# Designing a minibinder around a methionine on a Comamonas DUF4878 protein

A methionine on a helix, with a long, flexible, nonpolar side chain, is the most distinctive residue of this site. The target is a DUF4878 domain-containing protein from Comamonas, and the sequence may cover just one domain.

Target: MISRRTCLALGLAAGLSACFGSGPEATVKGFYAAVAAGDTDKAIGFLALQSVSANEMIMVKGKVQMMVAAGKTQIDANGGLQDVQIVSQQEQGEAALRVQLQVTFKNGKTDTDNMNLVKEKDGWKIRL

Starting binder: SAFMKILEYFVASKEEDPFEAFEKAIREALKEEEKYDDSEKALIRKASLIVAILKKLGVSNEEFPKKAAEYVEKYRKEDSLEELEKEYEEVQ

Modelled complex:
Amino acid sequence: MISRRTCLALGLAAGLSACFGSGPEATVKGFYAAVAAGDTDKAIGFLALQSVSANEMIMVKGKVQMMVAAGKTQIDANGGLQDVQIVSQQEQGEAALRVQLQVTFKNGKTDTDNMNLVKEKDGWKIRL
Amino acid sequence: SAFMKILEYFVASKEEDPFEAFEKAIREALKEEEKYDDSEKALIRKASLIVAILKKLGVSNEEFPKKAAEYVEKYRKEDSLEELEKEYEEVQ
Repeated sequence: MISRRTCLALGLAAGLSACFGSGPEATVKGFYAAVAAGDTDKAIGFLALQSVSANEMIMVKGKVQMMVAAGKTQIDANGGLQDVQIVSQQEQGEAALRVQLQVTFKNGKTDTDNMNLVKEKDGWKIRL
Repeated sequence: SAFMKILEYFVASKEEDPFEAFEKAIREALKEEEKYDDSEKALIRKASLIVAILKKLGVSNEEFPKKAAEYVEKYRKEDSLEELEKEYEEVQ
């Protein structure tokens, strides 16, 4: 049986699925794509930072810039980012999830990660 | 990856001192060191050396994240650990 979301799985730029729902998978794929591109501002957009004051935001942005630079370096060392998938998830109460990810690099190496997600007004965000 | 986990812990840290935040992040990552291969352990050692070097150089708390990012890029090759160790010895 062919899922309708299968024909929309073809991403354009970063190999991401063209089936961008408002769900958790779109958030984690978008975050990793931003890291792979070295795009700190875009990566920040996927983080749950609603409780961070304007004064704190300068330090947080610097930390995220360091994370993005290091992540991009590691992704490039593995030939680039191929895919990010949620392989399992657990509800953590109202509008919160813990997800397990499989990250696949273009050299065939895979890695796993875990993330906490919370749903905000404009979509799911990563709470580190 | 061990290095990404260190950085995730660092970003999430509530510690106001970024040197302490990064050192705590390294300690959190090391709780699972049995799961890491040699290349991952080398990345953890790089993180420790970067903190130690920047402390010796007197880098301010405000400049630490930028300077640390520069060191990550400067020593980005996986096999650059020996070069970083030499710099650490030079700043003693």

That methionine is target M66. The 92-residue binder initially meets it with L7 and F10 from helix 1, F22 from helix 2, and A68 and A69 from helix 4. All structures and outcomes here are computed, and none has been confirmed by experiment. Mutations are always in the binder, and each candidate is built from, and compared with, the best design so far.

## Along the target helix, from M66 to T73

The first candidate combines L7M, V72I and R76G. Binder L7 lies against target M66, M67 and A70, V72 against target A70, and R76 against target T73. The combination greatly improves predicted binding and becomes the best design so far, so all three mutations carry forward.

M7 keeps the leucine's partners, I72 extends to target M66 and A69, and G76 nearly lets go of target T73. Binder F64 also reaches target M66, while K5 loses its salt bridge to target D113. Fuller packing along the target helix probably helps, though this candidate cannot divide the credit.

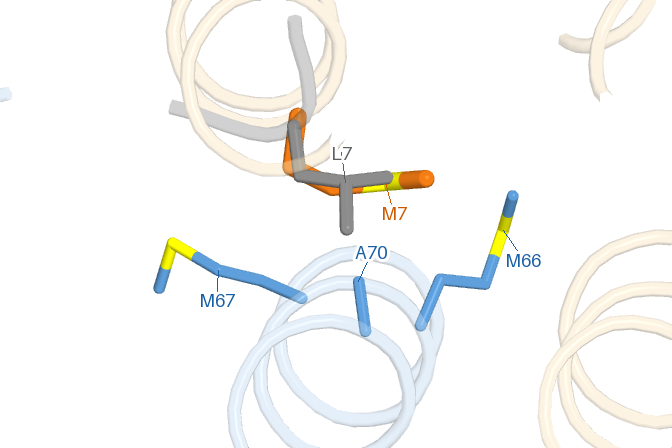
L7M beside target M66, M67 and A70, with the old side chain gray, the new one orange and target residues blue. Each close-up shows one of several predicted models, with close polar atoms joined by dashes; only those that persist from model to model count as bonds in the text.

Next, I72N replaces the isoleucine covering target M66, A69 and A70. Honestly, the mutant looks like a step backward in the prediction. N72 only grazes target A70 and T73. Asparagine is of similar size, but its amide needs hydrogen-bond partners, which methionine and alanine side chains are unlikely to supply.

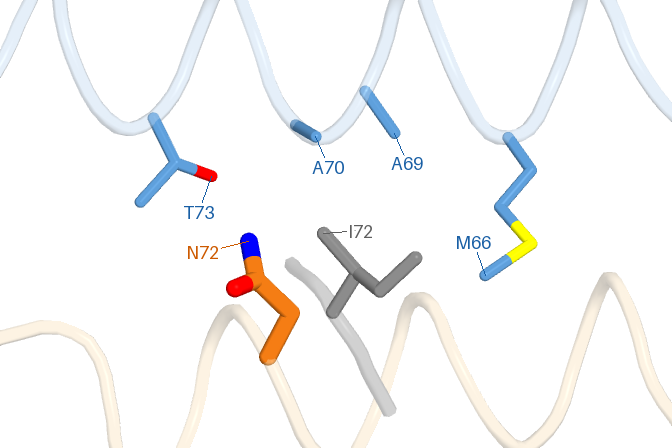
I72N with target M66, A69, A70 and T73.

F22Y adds a hydroxyl to a ring resting on target M66. The computed call: no real difference, so F22 stays. Y22 still rests on the methionine, which suggests that the ring does the work and the hydroxyl finds room.

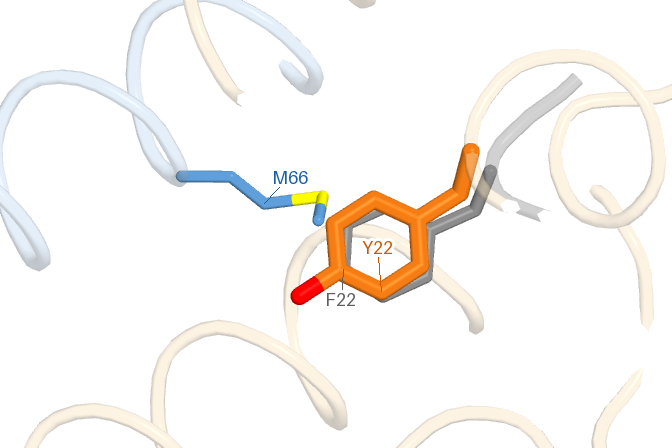
F22Y next to target M66.

E15A, A68V and G76L come together. Binder E15 and G76 just brush target K63 and T73, respectively, while A68 sits against target M66. This form is predicted to grip the target about as tightly, and it is not kept. V68 holds the methionine contact and L76 reaches target T73. Binder K5 regains its salt bridge, but M4 leaves target A70 and G71, so gains and losses may cancel.

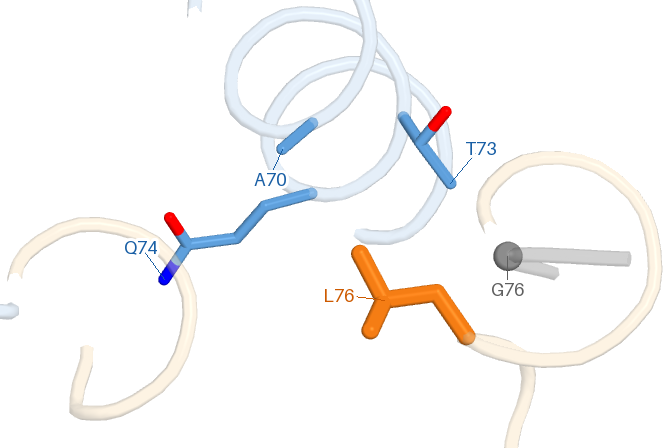
G76L with target A70, T73 and Q74.

## The nonpolar patch around target K63, M66 and A70

Binder F10 lies across target K63 and M66 and makes a backbone hydrogen bond with that lysine. Now, when it comes to F10E, predicted binding gets worse. E10 keeps the same contacts, so they don't explain the drop. A charge beside the methionine is probably a poor substitute for a broad aromatic face, even with a lysine nearby.

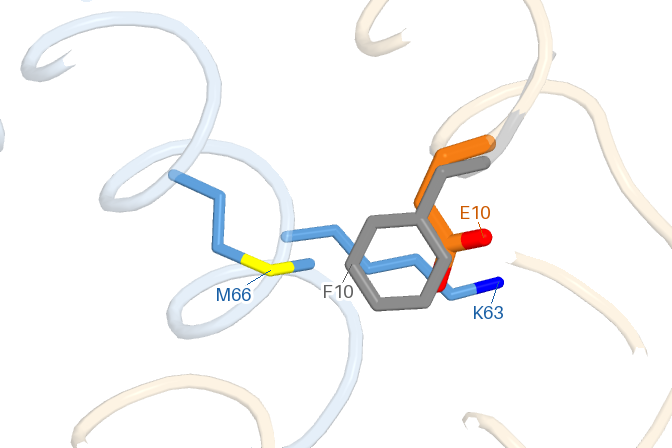
F10E beside target K63 and M66.

F10L, F64L and A68M each change a residue touching target M66, with F10 also meeting target K63. Together they sharply weaken modelled binding, and the binder can no longer be placed reliably. Removing aromatic rings while lengthening residue 68 may spoil the fit around the methionine, but there are no trustworthy contacts to check.

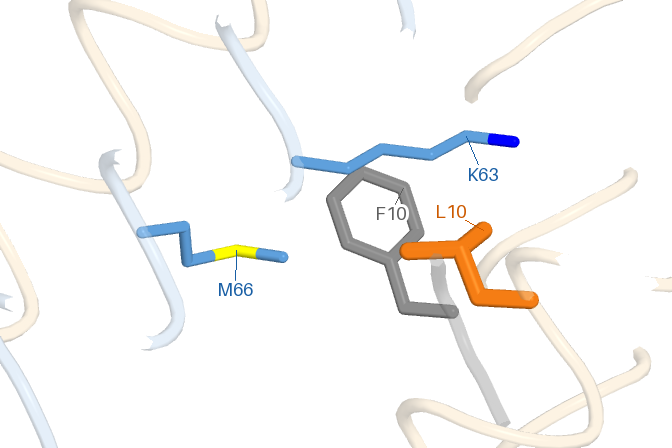
F10L with target K63 and M66.

M7L restores the starting leucine where M7 spans target M66, M67 and A70. Honestly, the prediction makes this look like a step backward. L7 keeps both methionines but loses target A70. This isolates one of the first candidate's mutations and supports M7, whose unbranched chain probably reaches across the patch more easily.

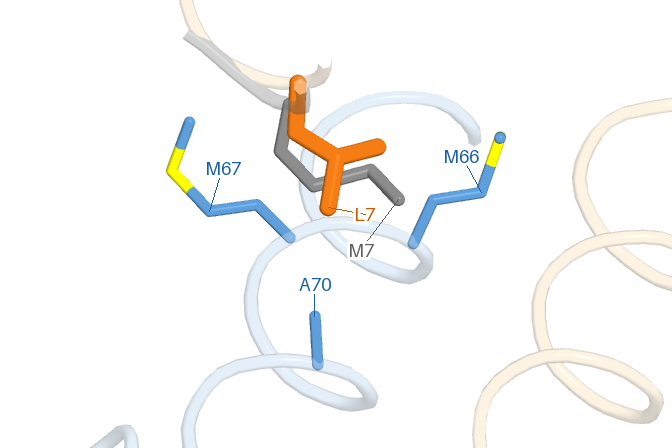
M7L against target M66, M67 and A70.

M7Q, F10N and A68L also alter neighbours of target M66, with M7 extending to target M67 and A70, and F10 to target K63. The predicted call: far worse. No dependable bound arrangement emerges. Putting amides into a nonpolar patch is a plausible cause, although the larger residue at 68 could contribute.

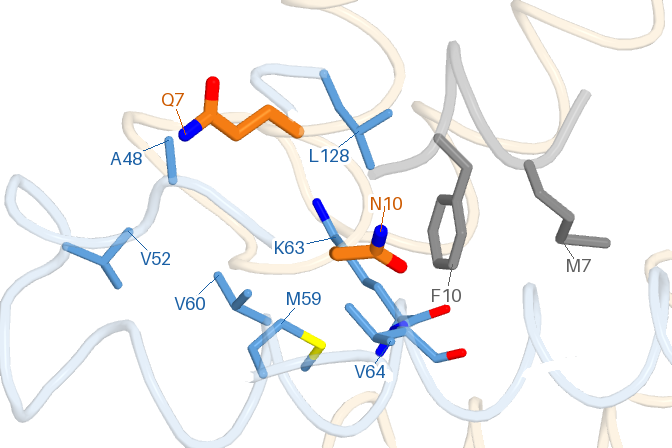
M7Q and F10N, with the variant laid onto the earlier design's pose, shown with target residues including M59, K63, V64 and L128.

F64K, I72V and E73Y all fall on binder helix 4. F64 touches target M66, I72 covers target M66, A69 and A70, and E73 leans on target A69. This form is expected to grip far less tightly. Its position on the target is uncertain, so any explanation is tentative, but a charge replacing a ring and a shorter residue 72 could both reduce nonpolar cover.

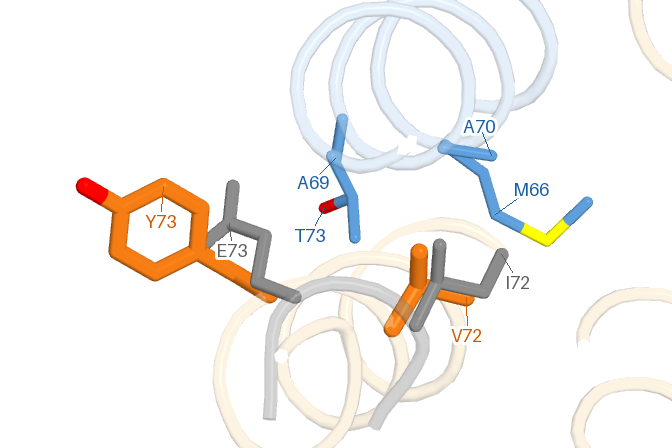
I72V and E73Y with target M66, A69, A70 and T73.

M7I, E15Y and I72L change the M7 and I72 contacts around target M66 and A70, plus a loop residue that skims target K63. When it comes to this set, modelled binding gets worse. I7 keeps the methionine's partners, Y15 finds no lasting contact, and L72 retains only target A69. Leucine and isoleucine differ only in branching, so shape may matter at 72, though the other mutations could share the cost.

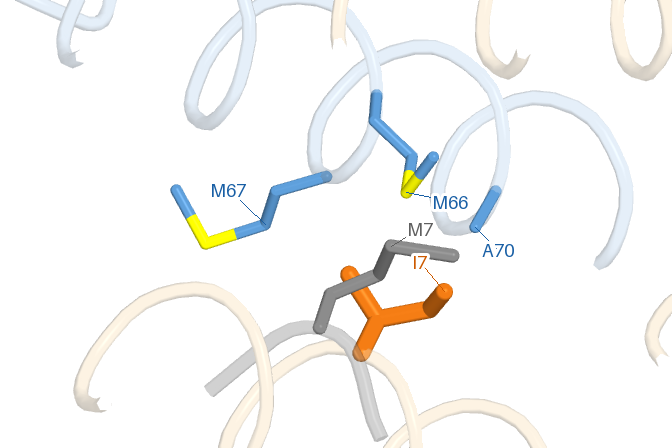
M7I beside target M66, M67 and A70.

F22V swaps the ring on target M66 for a short, branched side chain. It greatly weakens predicted binding. V22 hardly reaches the methionine, binder I72 loses it too, and binder P18 and P65 come off target M59. Since tyrosine is tolerated here, the likely requirement is a ring large enough to meet the target and support the surrounding packing.

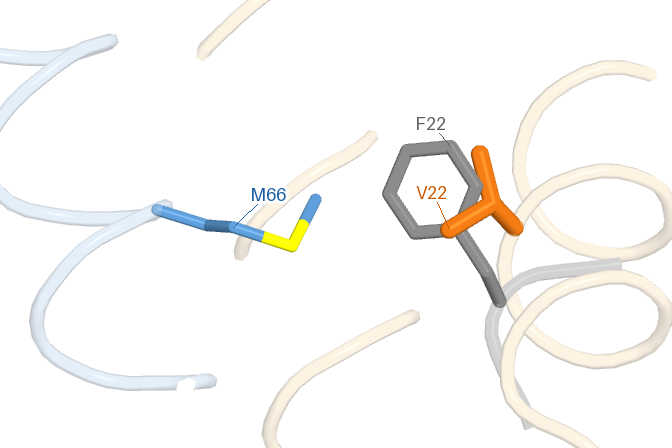
F22V next to target M66.

The next candidate carries K66L, A68N and I72R. Binder K66 grazes target Q65, A68 touches target M66, and I72 spans target M66, A69 and A70. Honestly, this looks like a big step backward in the model. L66 has no steady partner, N68 still meets the methionine, and R72 only brushes target A70. Polarity at 72 probably hurts, as with I72N, but it is not isolated here.

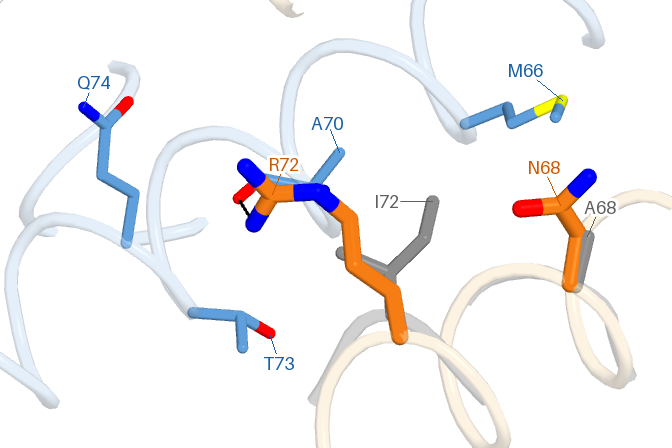
I72R and A68N, with the old binder laid onto the new pose, near target M66, A70, T73 and Q74.

## The rim at target D111, L128 and M59

S1V, F10H and E15Q arrive together. Binder S1 touches target Q74 and has a backbone hydrogen bond with target D111, F10 covers target K63 and M66, and E15 skims that lysine. The computed call: far worse. V1 keeps its contacts and adds packing against target D111, Q15 stays marginal, and H10 still packs but loses the backbone hydrogen bond to target K63. The more polar ring is a reasonable suspect given F10E, though unproven.

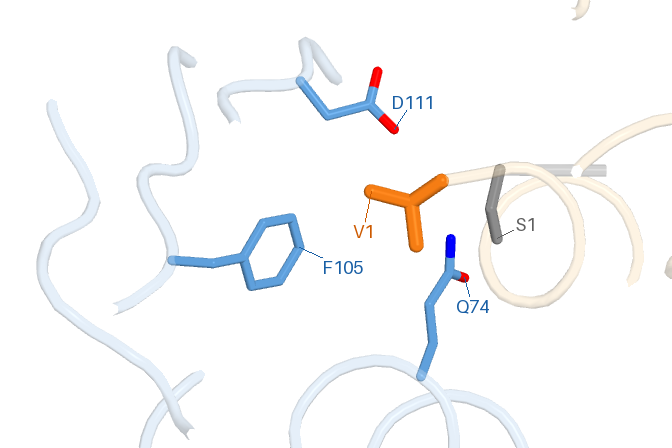
S1V with target Q74, F105 and D111.

V11T puts a hydroxyl on the residue nestled among target K63, M67 and L128. This form is predicted to grip about as tightly, and V11 stays. T11 keeps target M67 and L128 while losing target K63. Threonine closely matches valine's shape, which may be enough here.

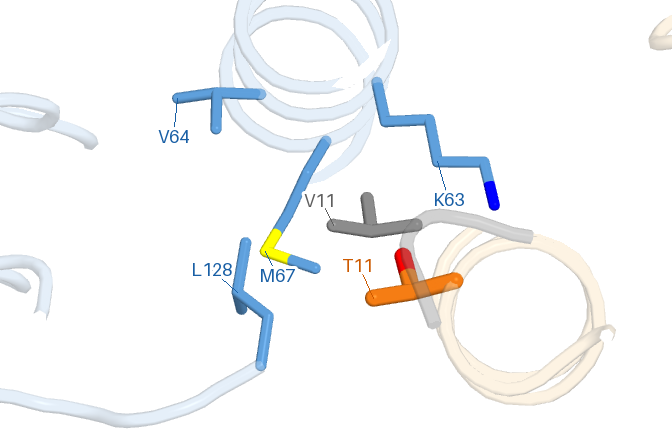
V11T among target K63, V64, M67 and L128.

Binder A12 scarcely reaches target L128. With A12I, predicted binding stays about where it was, so the alanine remains. I12 does settle against the leucine, but an added contact at this edge apparently buys little.

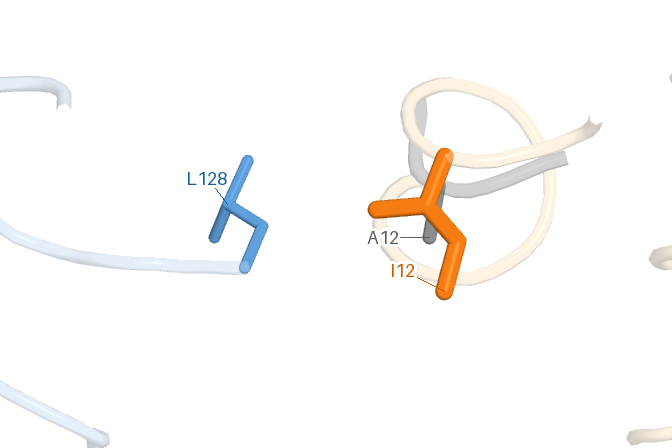
A12I beside target L128.

V11F, L54F and Y88L pair a change at the valine touching target K63, M67 and L128 with changes at positions that have no steady target contact. The set weakens predicted binding. F11 keeps those partners and adds target V64, while binder F54 and L88 remain out of contact. The contacts don't explain the loss, which could reflect crowding at 11 or altered packing within the binder.

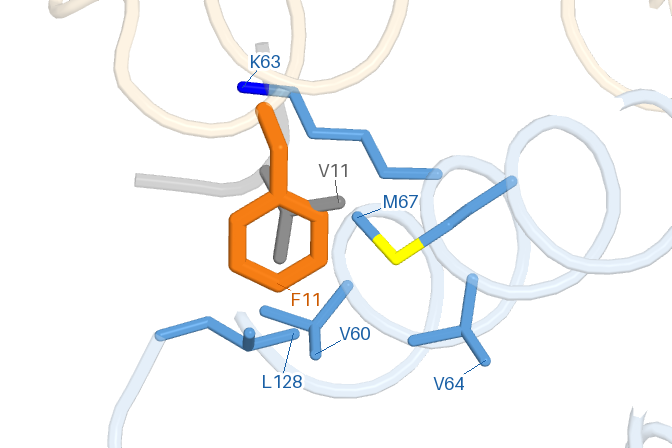
V11F with target V60, K63, V64, M67 and L128.

Next come E8D, P18A and F64Y. Binder E8 sits near the like charge of target D113, P18 touches target M59, and F64 touches target M66. Honestly, the modelled mutant looks like a large step backward. Each new residue keeps its predecessor's neighbour, so the repulsion remains. Elsewhere, binder M4, V11 and P65 lose target M67, K63 and M59, respectively. That suggests a shift across the interface that cannot be pinned on one mutation.

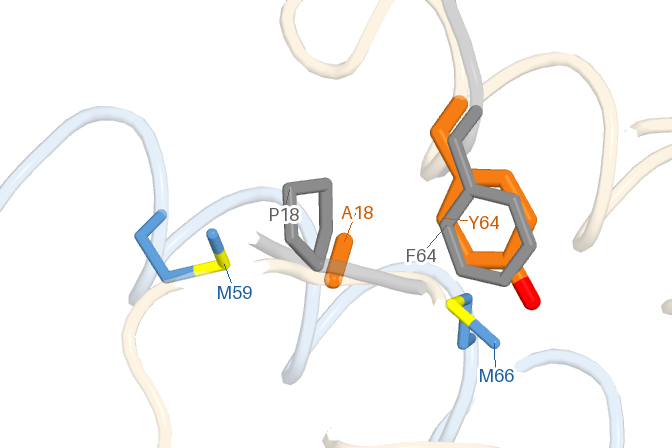
P18A and F64Y with target M59 and M66.

V11L, S13P and K77R alter the valine's packing on target K63, M67 and L128, a serine with a backbone hydrogen bond to target K63, and a lysine grazing target T73. The predicted call: far worse. L11 keeps its partners, P13 loses the hydrogen bond, and R77 has no stable contact. Binder M4 also leaves target M67, A70 and G71. Proline restricts the backbone and might displace helix 1, though the larger residue 11 could too.

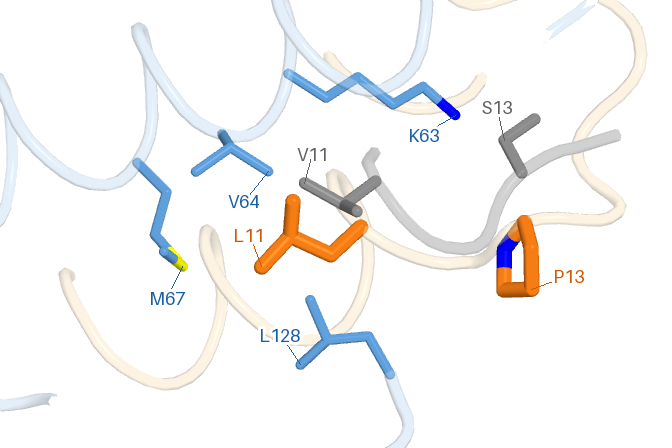
V11L and S13P near target K63, V64, M67 and L128.

## Where binder helix 4 meets target M66

A68G removes the methyl group that rests against target M66. The A68G form is predicted to grip the target far more tightly and becomes the best design so far. G68 itself hardly touches the methionine. However, binder K5 regains its salt bridge to target D113, E8 meets target L128, and V11 meets target V64. In exchange, binder M4, A69 and E73 lose target A70, Q65 and A69, respectively.

Glycine may let the binder settle differently around the methionine, to the benefit of helix 1. It is not a simple size rule, since valine at 68 is tolerated alongside E15A and G76L.

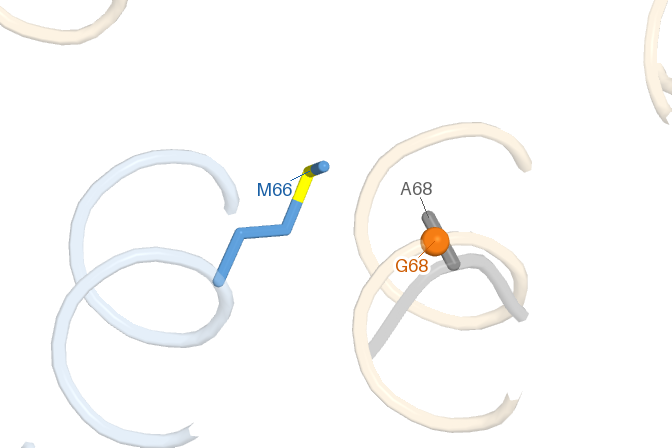
A68G beside target M66.

## The whole interface

The best design overall carries L7M, A68G, V72I and R76G. Its predicted binding is far better than the starting design's, and its interface is modelled with confidence.

Final binder: SAFMKIMEYFVASKEEDPFEAFEKAIREALKEEEKYDDSEKALIRKASLIVAILKKLGVSNEEFPKKGAEYIEKYGKEDSLEELEKEYEEVQ

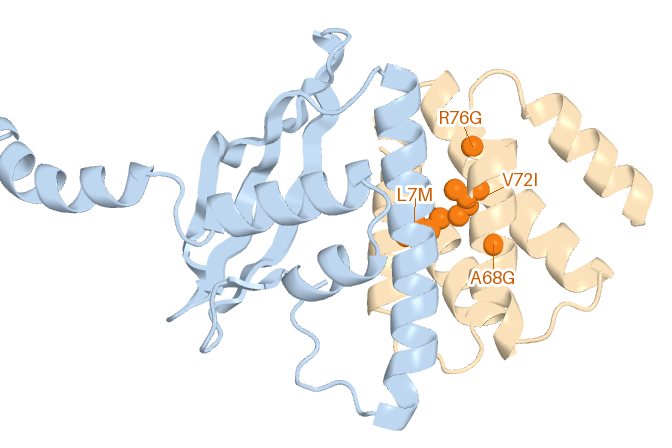
The final complex, with the target pale blue, the binder pale orange and side chains that differ from the start as orange spheres.

The predictions favor a fitted nonpolar surface around target M66, extending to target M67 and A70. On the binder, that means flexible methionine at 7, phenylalanine at 10, an aromatic ring at 22 and isoleucine at 72, with glycine at 68. Binder F64 belongs to the same cluster, although it is only ever changed alongside other residues.

Around that core, the favored design has a compact branched residue at 11 facing target M67 and L128, prolines at 18 and 65 on target M59, backbone hydrogen bonds from F10 and S13 to target K63, and K5 paired with target D113. Threonine at 11 and isoleucine at 12 are tolerated without a predicted gain.

The predictions argue against a negative charge at binder position 10, a polar residue at 72, a small one at 22 and leucine at 7. Bulk at 11 and proline at 13 also deserve caution, on the weaker evidence of combined mutations.